Nanobody variants against a TIGR02453 family protein

The target is a TIGR02453 family protein from Flavobacteriaceae. Its site is a largely helical surface beside an N-terminal strand.

Target: MAGGFFEPNKEDLFRIRKEFEIDASEIRKILNEKEFKKTFGNLLQTNAVKSAPKGFDKDHENIDLIKLKSFVVKRSYTNEEVLSEDFAETLVQHYKQLRLFFDYMSSVLTTDLNGVSLLDDL

Starting nanobody: QVQLVESGGGLVQAGGSLRLSCAASGRTDSIILMGWFRQAPGKERDIVAAIDKDRFMWYYADSVKGRFTISRDNAKNTVYLQMNSLKPEDTAVYYCNAYPDFEDDDDEGQSWGQGTQVTVSS

Computed backbone of the complex, before any changes:
Amino acid sequence: MAGGFFEPNKEDLFRIRKEFEIDASEIRKILNEKEFKKTFGNLLQTNAVKSAPKGFDKDHENIDLIKLKSFVVKRSYTNEEVLSEDFAETLVQHYKQLRLFFDYMSSVLTTDLNGVSLLDDL
Amino acid sequence: QVQLVESGGGLVQAGGSLRLSCAASGRTDSIILMGWFRQAPGKERDIVAAIDKDRFMWYYADSVKGRFTISRDNAKNTVYLQMNSLKPEDTAVYYCNAYPDFEDDDDEGQSWGQGTQVTVSS
């Protein structure tokens, strides 16, 4: 199972990085929640710039988040788990754990840096 | 209640492609996951792929990764399975499935389609 935002477009990626530059406390709270971290571990680190994106400080306290190009978690399942009669329900339970992560990221992408909804213009 | 109607099955030679469709109707606003399962003769139903309503979560069985792609058209309440590089071991009845949100105080569990036969000849 994987979930999140694989390679957001240029505008979305910039908005996410600016959010984390200004305030990463909410995303860190979500990612470090006990059950979330037990299920998914950490964000995948395999898709990141080496040091810092253009326009961002390589020494920023949140550079670990800012340098990412994708914001994805995954859970690998054993053959025993996949063959369980309850596996589909397990996927639903893990999906529900992802909801706070999705809702936070979706909120970032649907608001400006002042938290004003971008969807009101639709 | 949710009604699920599959289409797109058939007979195809190994290496070929098929696209399965599953149209959902009825109380579709409560569906949080949709997916595809398959059942070969004498086997249990096995999950093939799943996607959530917001298309931020996905699952693929290891046997189909890189060959099958699940997608969802929310405007049509339809889920697709694009099956490429088909192998004889992909021969099965393919079932569409929908899971409701458990927090809606609904104890009905999964909804299933009638199934569509996929036969891959060597």

Numbering is sequential along each chain, without an antibody scheme. All structures and outcomes here are computed predictions, untested by experiment.

The starting design is the first lead. Its CDR2 forms backbone hydrogen bonds with target Ala2 and Gly4, its CDR1 rests on target Leu91, Val92 and Tyr95, and its CDR3 reaches target Ala88 and Lys96. All mutations are in the binder.

For the I32V and Y59W variant, predicted binding comes out level with the current lead, which stays. The shorter Val32 in CDR1 keeps target Tyr95 but loses Val92. In CDR2, Trp59 retains the tyrosine's contacts with target Met1, Phe87 and Leu91 and adds Tyr77 and Val82. The changes may offset each other, or both may matter little.

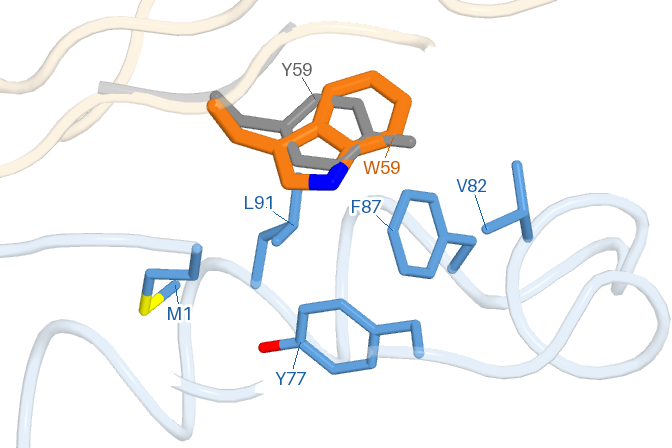
Y59W, with the old side chain in gray, the new in orange, and target Met1, Tyr77, Val82, Phe87 and Leu91 in blue. Only one of the repeated predictions is pictured each time, with dashes for its possible hydrogen bonds; the text goes by what most predictions agree on, which may be fewer bonds.

Predicted binding after I32F and W58I is worse than that of the current lead. Phe32 loses target Val92 and only grazes Tyr95. In CDR2, Ile58 keeps the backbone hydrogen bond to target Ala2 but lacks the tryptophan's packing against Ala2 and Gly3. Binder Leu33 and Tyr99 also lose helix contacts, suggesting a looser fit overall.

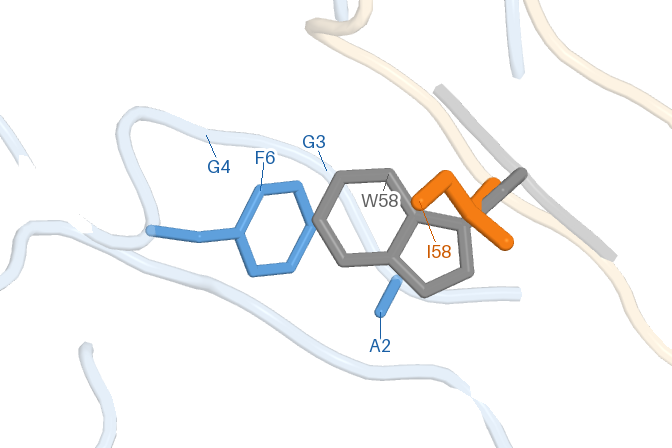
W58I beside target Ala2, Gly3, Gly4 and Phe6.

The effect of Y59A and E103D on predicted binding is positive, and this variant becomes the lead. Ala59 keeps target Met1 but gives up Phe87 and Leu91. In CDR3, Asp103 forms a salt bridge with target Lys96, which the glutamate hardly reached. Binder Met57 and Tyr99 now meet target Leu91, so the bridge and this repacking may together outweigh the missing ring.

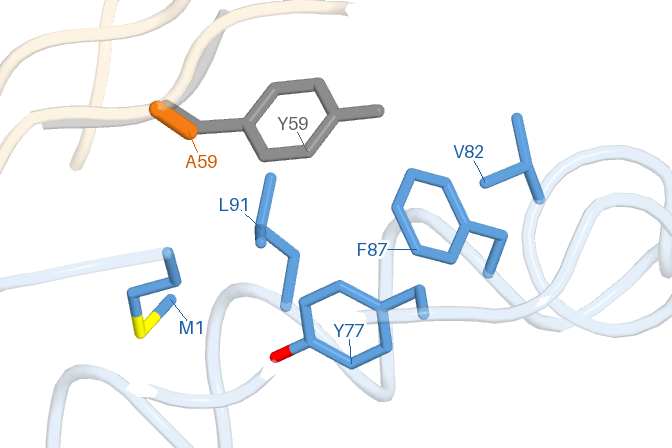
Y59A beside target Met1, Tyr77, Phe87 and Leu91.

For D52W with W58L, the result is a large loss in predicted binding. In the lead, CDR2 Asp52 hydrogen-bonds to target Tyr95, while binder Trp58 lies against target Ala2, Gly3 and Val72. The variant cannot be placed reliably, so its contacts are unknown. A bulky indole at 52 may crowd a spot suited to a small polar group.

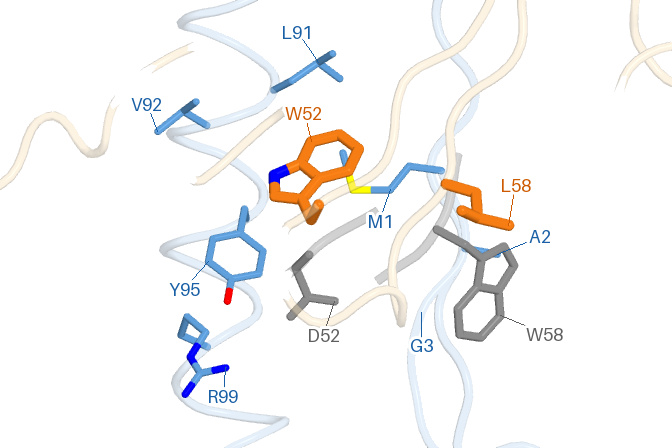
D52W and W58L with target Ala2, Gly3, Tyr95 and Arg99.

Modelled binding after F56L and D103S is on par with that of the current lead, so neither is kept. Leu56 in CDR2 preserves the backbone bond to target Gly4 and the contact with target Phe102, exchanging Leu98 for Phe5. Ser103 loses the salt bridge to target Lys96, but binder Asp101 gains a backbone hydrogen bond to that lysine, which may compensate.

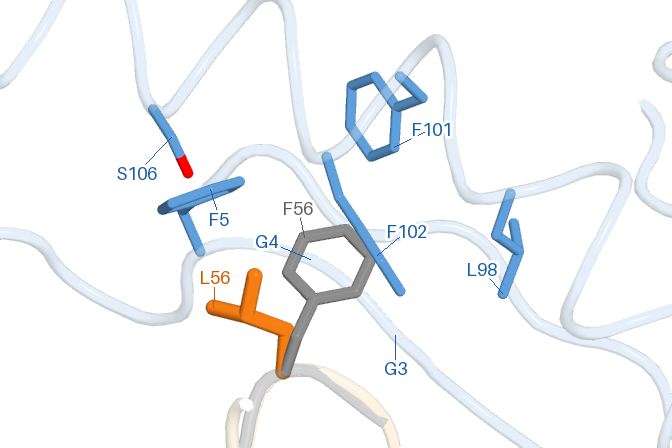
F56L among target Gly4, Phe5, Leu98 and Phe102.

F56I with Y99F has a negative effect on predicted binding. Ile56 still bonds to target Gly4 but shifts from Leu98 toward Tyr95 and Arg99, and binder Asp54 loses target Phe102. In CDR3, Phe99 touches target Ala88, Leu91 and Val92 just as the tyrosine did. The visible changes centre on the beta-branched isoleucine, though this pair does not isolate it.

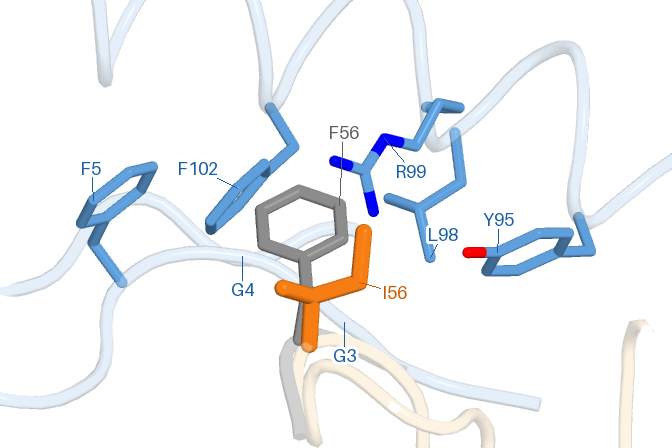
F56I among target Gly4, Tyr95, Leu98, Arg99 and Phe102.

For A59Y with Y99F, the result is a gain in predicted binding, and both carry forward. The restored Tyr59 reaches beyond target Met1 to Tyr77, Phe87 and Leu91, plausibly filling a hydrophobic patch that alanine leaves open. Phe99 sheds a hydroxyl while keeping the same nonpolar partners, and binder Leu33 regains target Val92. The lead now combines the ring at 59 with Asp103.

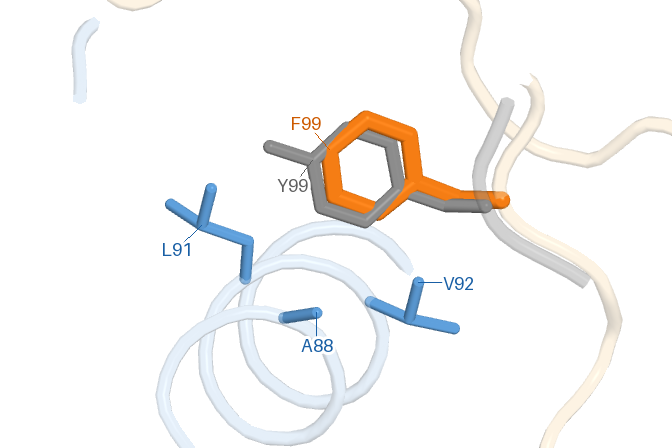
Y99F against target Ala88, Leu91 and Val92.

Computed binding after D54V and F99M is about equal to that of the current lead, which is retained. Val54 in CDR2 stays against target Phe102 but cannot form the aspartate's salt bridge with Arg99. Binder Met99 keeps target Ala88 and loses Leu91 and Val92. The contacts do not explain why these losses are tolerated.

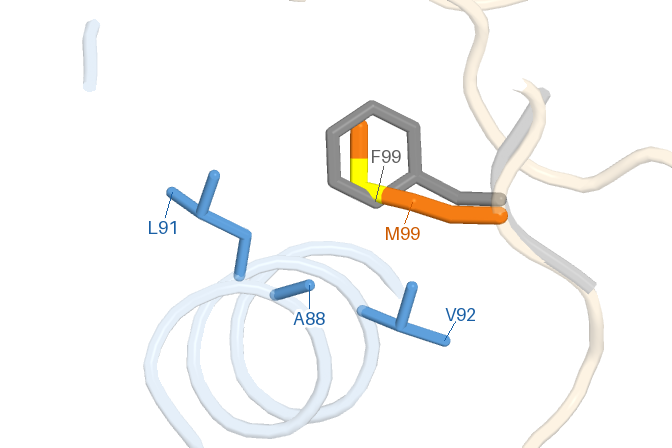
F99M beside target Ala88, Leu91 and Val92.

The effect of M57F and W58F on predicted binding is positive, giving a new lead. In CDR2, Phe57 keeps target Met1 and Tyr95 and trades Leu98 for Leu91 and His94. Phe58 holds the backbone bond to target Ala2, while its packing moves from Ala2, Gly3 and Val72 to Phe6. The new aromatic contacts may account for the gain, which comes even though binder Asp52 loses its hydrogen bond to target Tyr95.

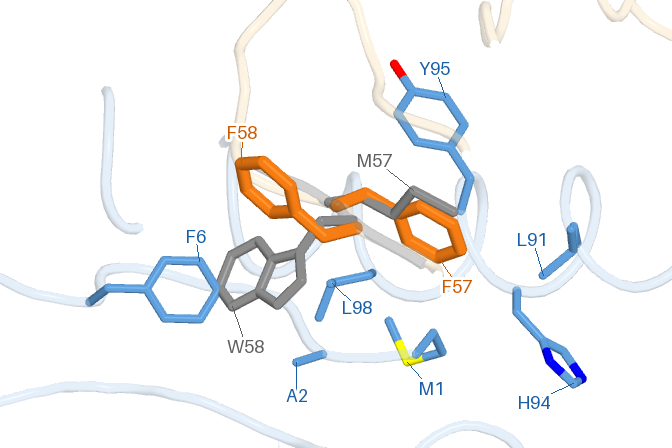
M57F and W58F with target Met1, Ala2, Phe6, Leu91, His94 and Tyr95.

The D52V and Y59M variant shows a large predicted loss in binding relative to the current lead. No dependable bound arrangement emerges. The mutations remove the aspartate beside target Tyr95 and the ring spanning target Met1, Tyr77, Phe87 and Leu91. Flexible methionine may fill that patch poorly, though the earlier loss with D52W also casts suspicion on position 52.

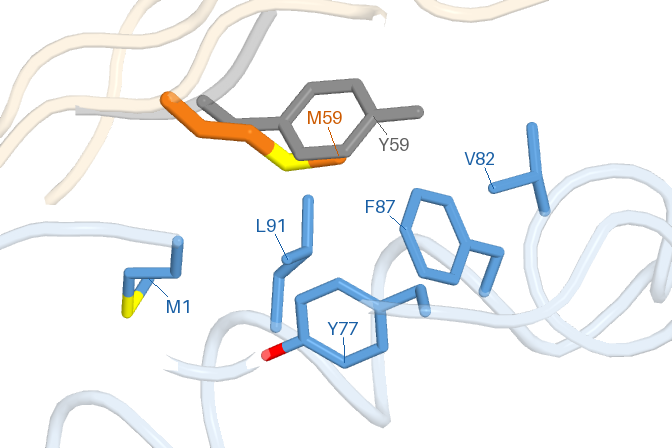
Y59M with target Met1, Tyr77, Phe87 and Leu91.

Predicted binding after D54S and Y59D is far worse than that of the current lead, and the variant's placement is uncertain. Ser54 removes the charge that paired with target Arg99, while Asp59 puts a carboxylate where tyrosine met target Phe87 and Leu91. Since the D54V variant tolerates losing that bridge, charge in the hydrophobic patch seems the likelier cause.

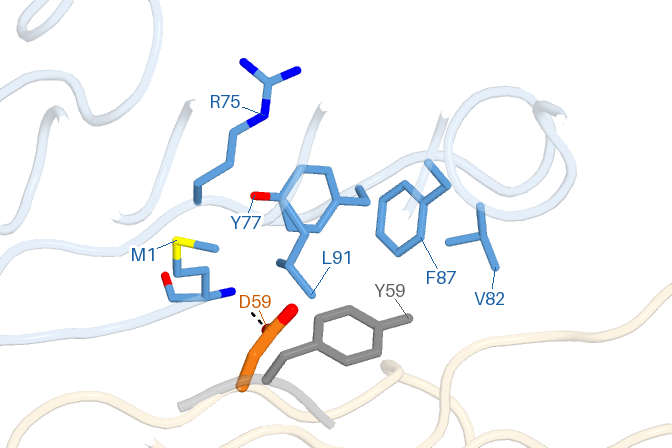
Y59D with target Met1, Arg75, Tyr77, Phe87 and Leu91.

F58R with Y59S has a strongly negative effect on modelled binding. Arg58 keeps the backbone bond to target Ala2 but loses Phe6, and Ser59 reaches only target Met1. Binder Phe57 also slips off target His94. Backbone pairing apparently cannot make up for replacing both rings with polar side chains.

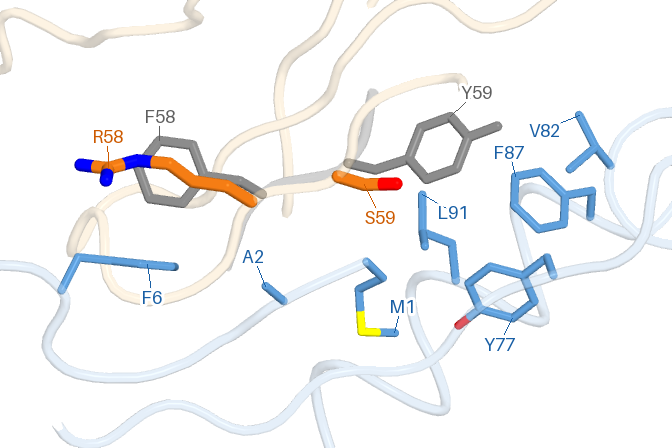
F58R and Y59S with target Met1, Ala2, Phe6, Tyr77 and Phe87.

For F57M with F99W, the result is a large loss in predicted binding. Met57 returns to target Leu98, giving up Leu91 and His94. Trp99 keeps target Ala88 and Val92 and adds Leu91. Losing the ring at 57 or accommodating the larger indole may be costly, but the contacts alone do not explain so steep a fall.

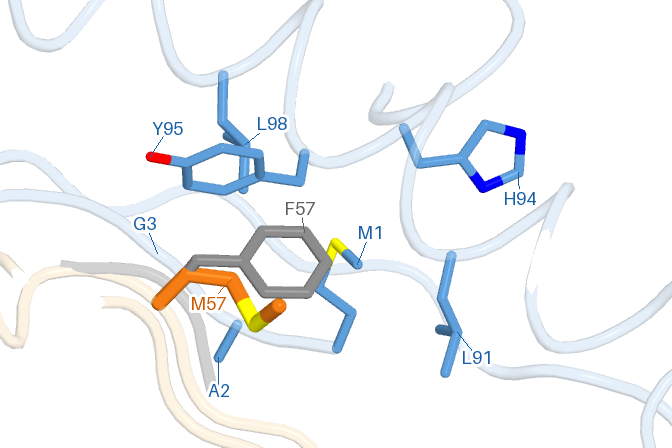
F57M among target Met1, Leu91, His94, Tyr95 and Leu98.

Binding after F58M and F99N is predicted to be far worse than that of the current lead. In the lead, Phe58 meets target Phe6, and Phe99 covers target Ala88 and Val92. The variant yields no trustworthy complex to compare. A polar amide probably suits that nonpolar helix surface poorly, and methionine may not replace the aromatic contact.

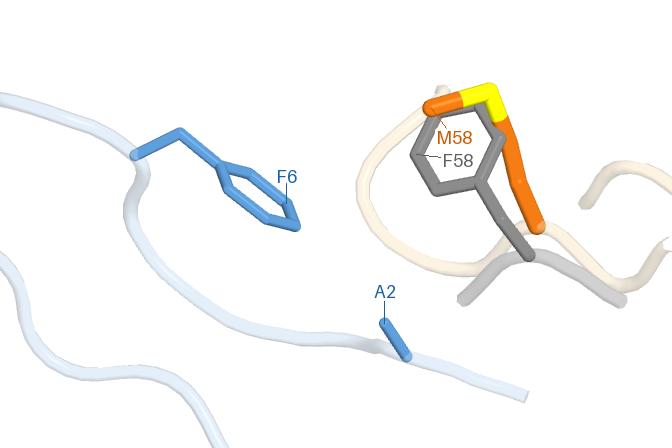
F58M with target Ala2 and Phe6.

The effect of F58H and Y59R on predicted binding is strongly negative, and the new contacts cannot be assigned with confidence. Histidine offers a more polar ring where phenylalanine met target Phe6. Arginine brings a charge where tyrosine lay among target Met1, Tyr77, Phe87 and Leu91. Together with the Y59D variant, this suggests that the patch disfavors charge of either sign.

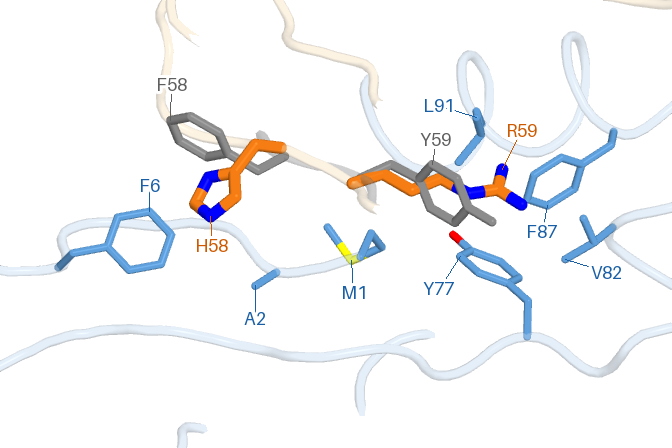
F58H and Y59R laid onto the earlier design's pose, with target Met1, Phe6, Tyr77, Phe87 and Leu91.

The best design overall carries M57F, W58F, Y99F and E103D, with position 59 back at its original tyrosine. It is predicted to bind far better than the start, and its interface is modelled with confidence.

Final nanobody: QVQLVESGGGLVQAGGSLRLSCAASGRTDSIILMGWFRQAPGKERDIVAAIDKDRFFFYYADSVKGRFTISRDNAKNTVYLQMNSLKPEDTAVYYCNAFPDFDDDDDEGQSWGQGTQVTVSS

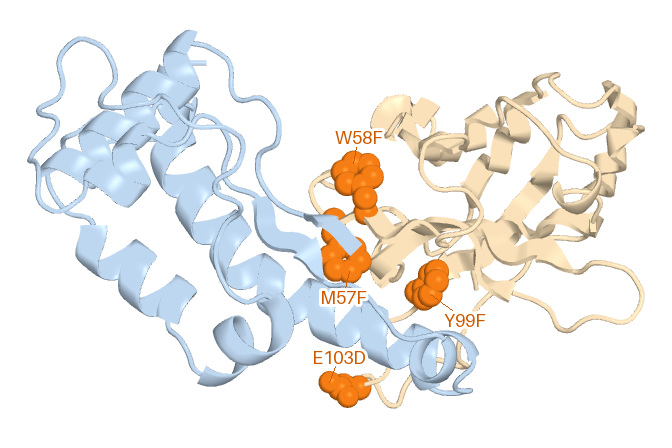
The final complex, with the target in pale blue, the binder in pale orange and side chains that differ from the start as orange spheres.

The predictions favor a CDR2 that pairs its backbone with target Ala2 and Gly4 and presents aromatic side chains: Phe57 toward target Leu91, His94 and Tyr95, Phe58 toward target Phe6, and Tyr59 toward target Met1, Tyr77 and Phe87. Binder position 56 accepts phenylalanine or leucine, and 99 phenylalanine or methionine, while binder Ile32 and Leu33 cover the helix. Binder Asp54 pairs with target Arg99, and binder Asp101 and Asp103 with target Lys96, although the bridges from 54 and 103 appear replaceable.

Because the mutations come in pairs, individual preferences remain inferences. With that limit, the predictions favor keeping binder Asp52 and avoiding a bulky ring at 32, isoleucine at 56, nonaromatic or polar replacements at 58, charge at 59, and tryptophan or asparagine at 99.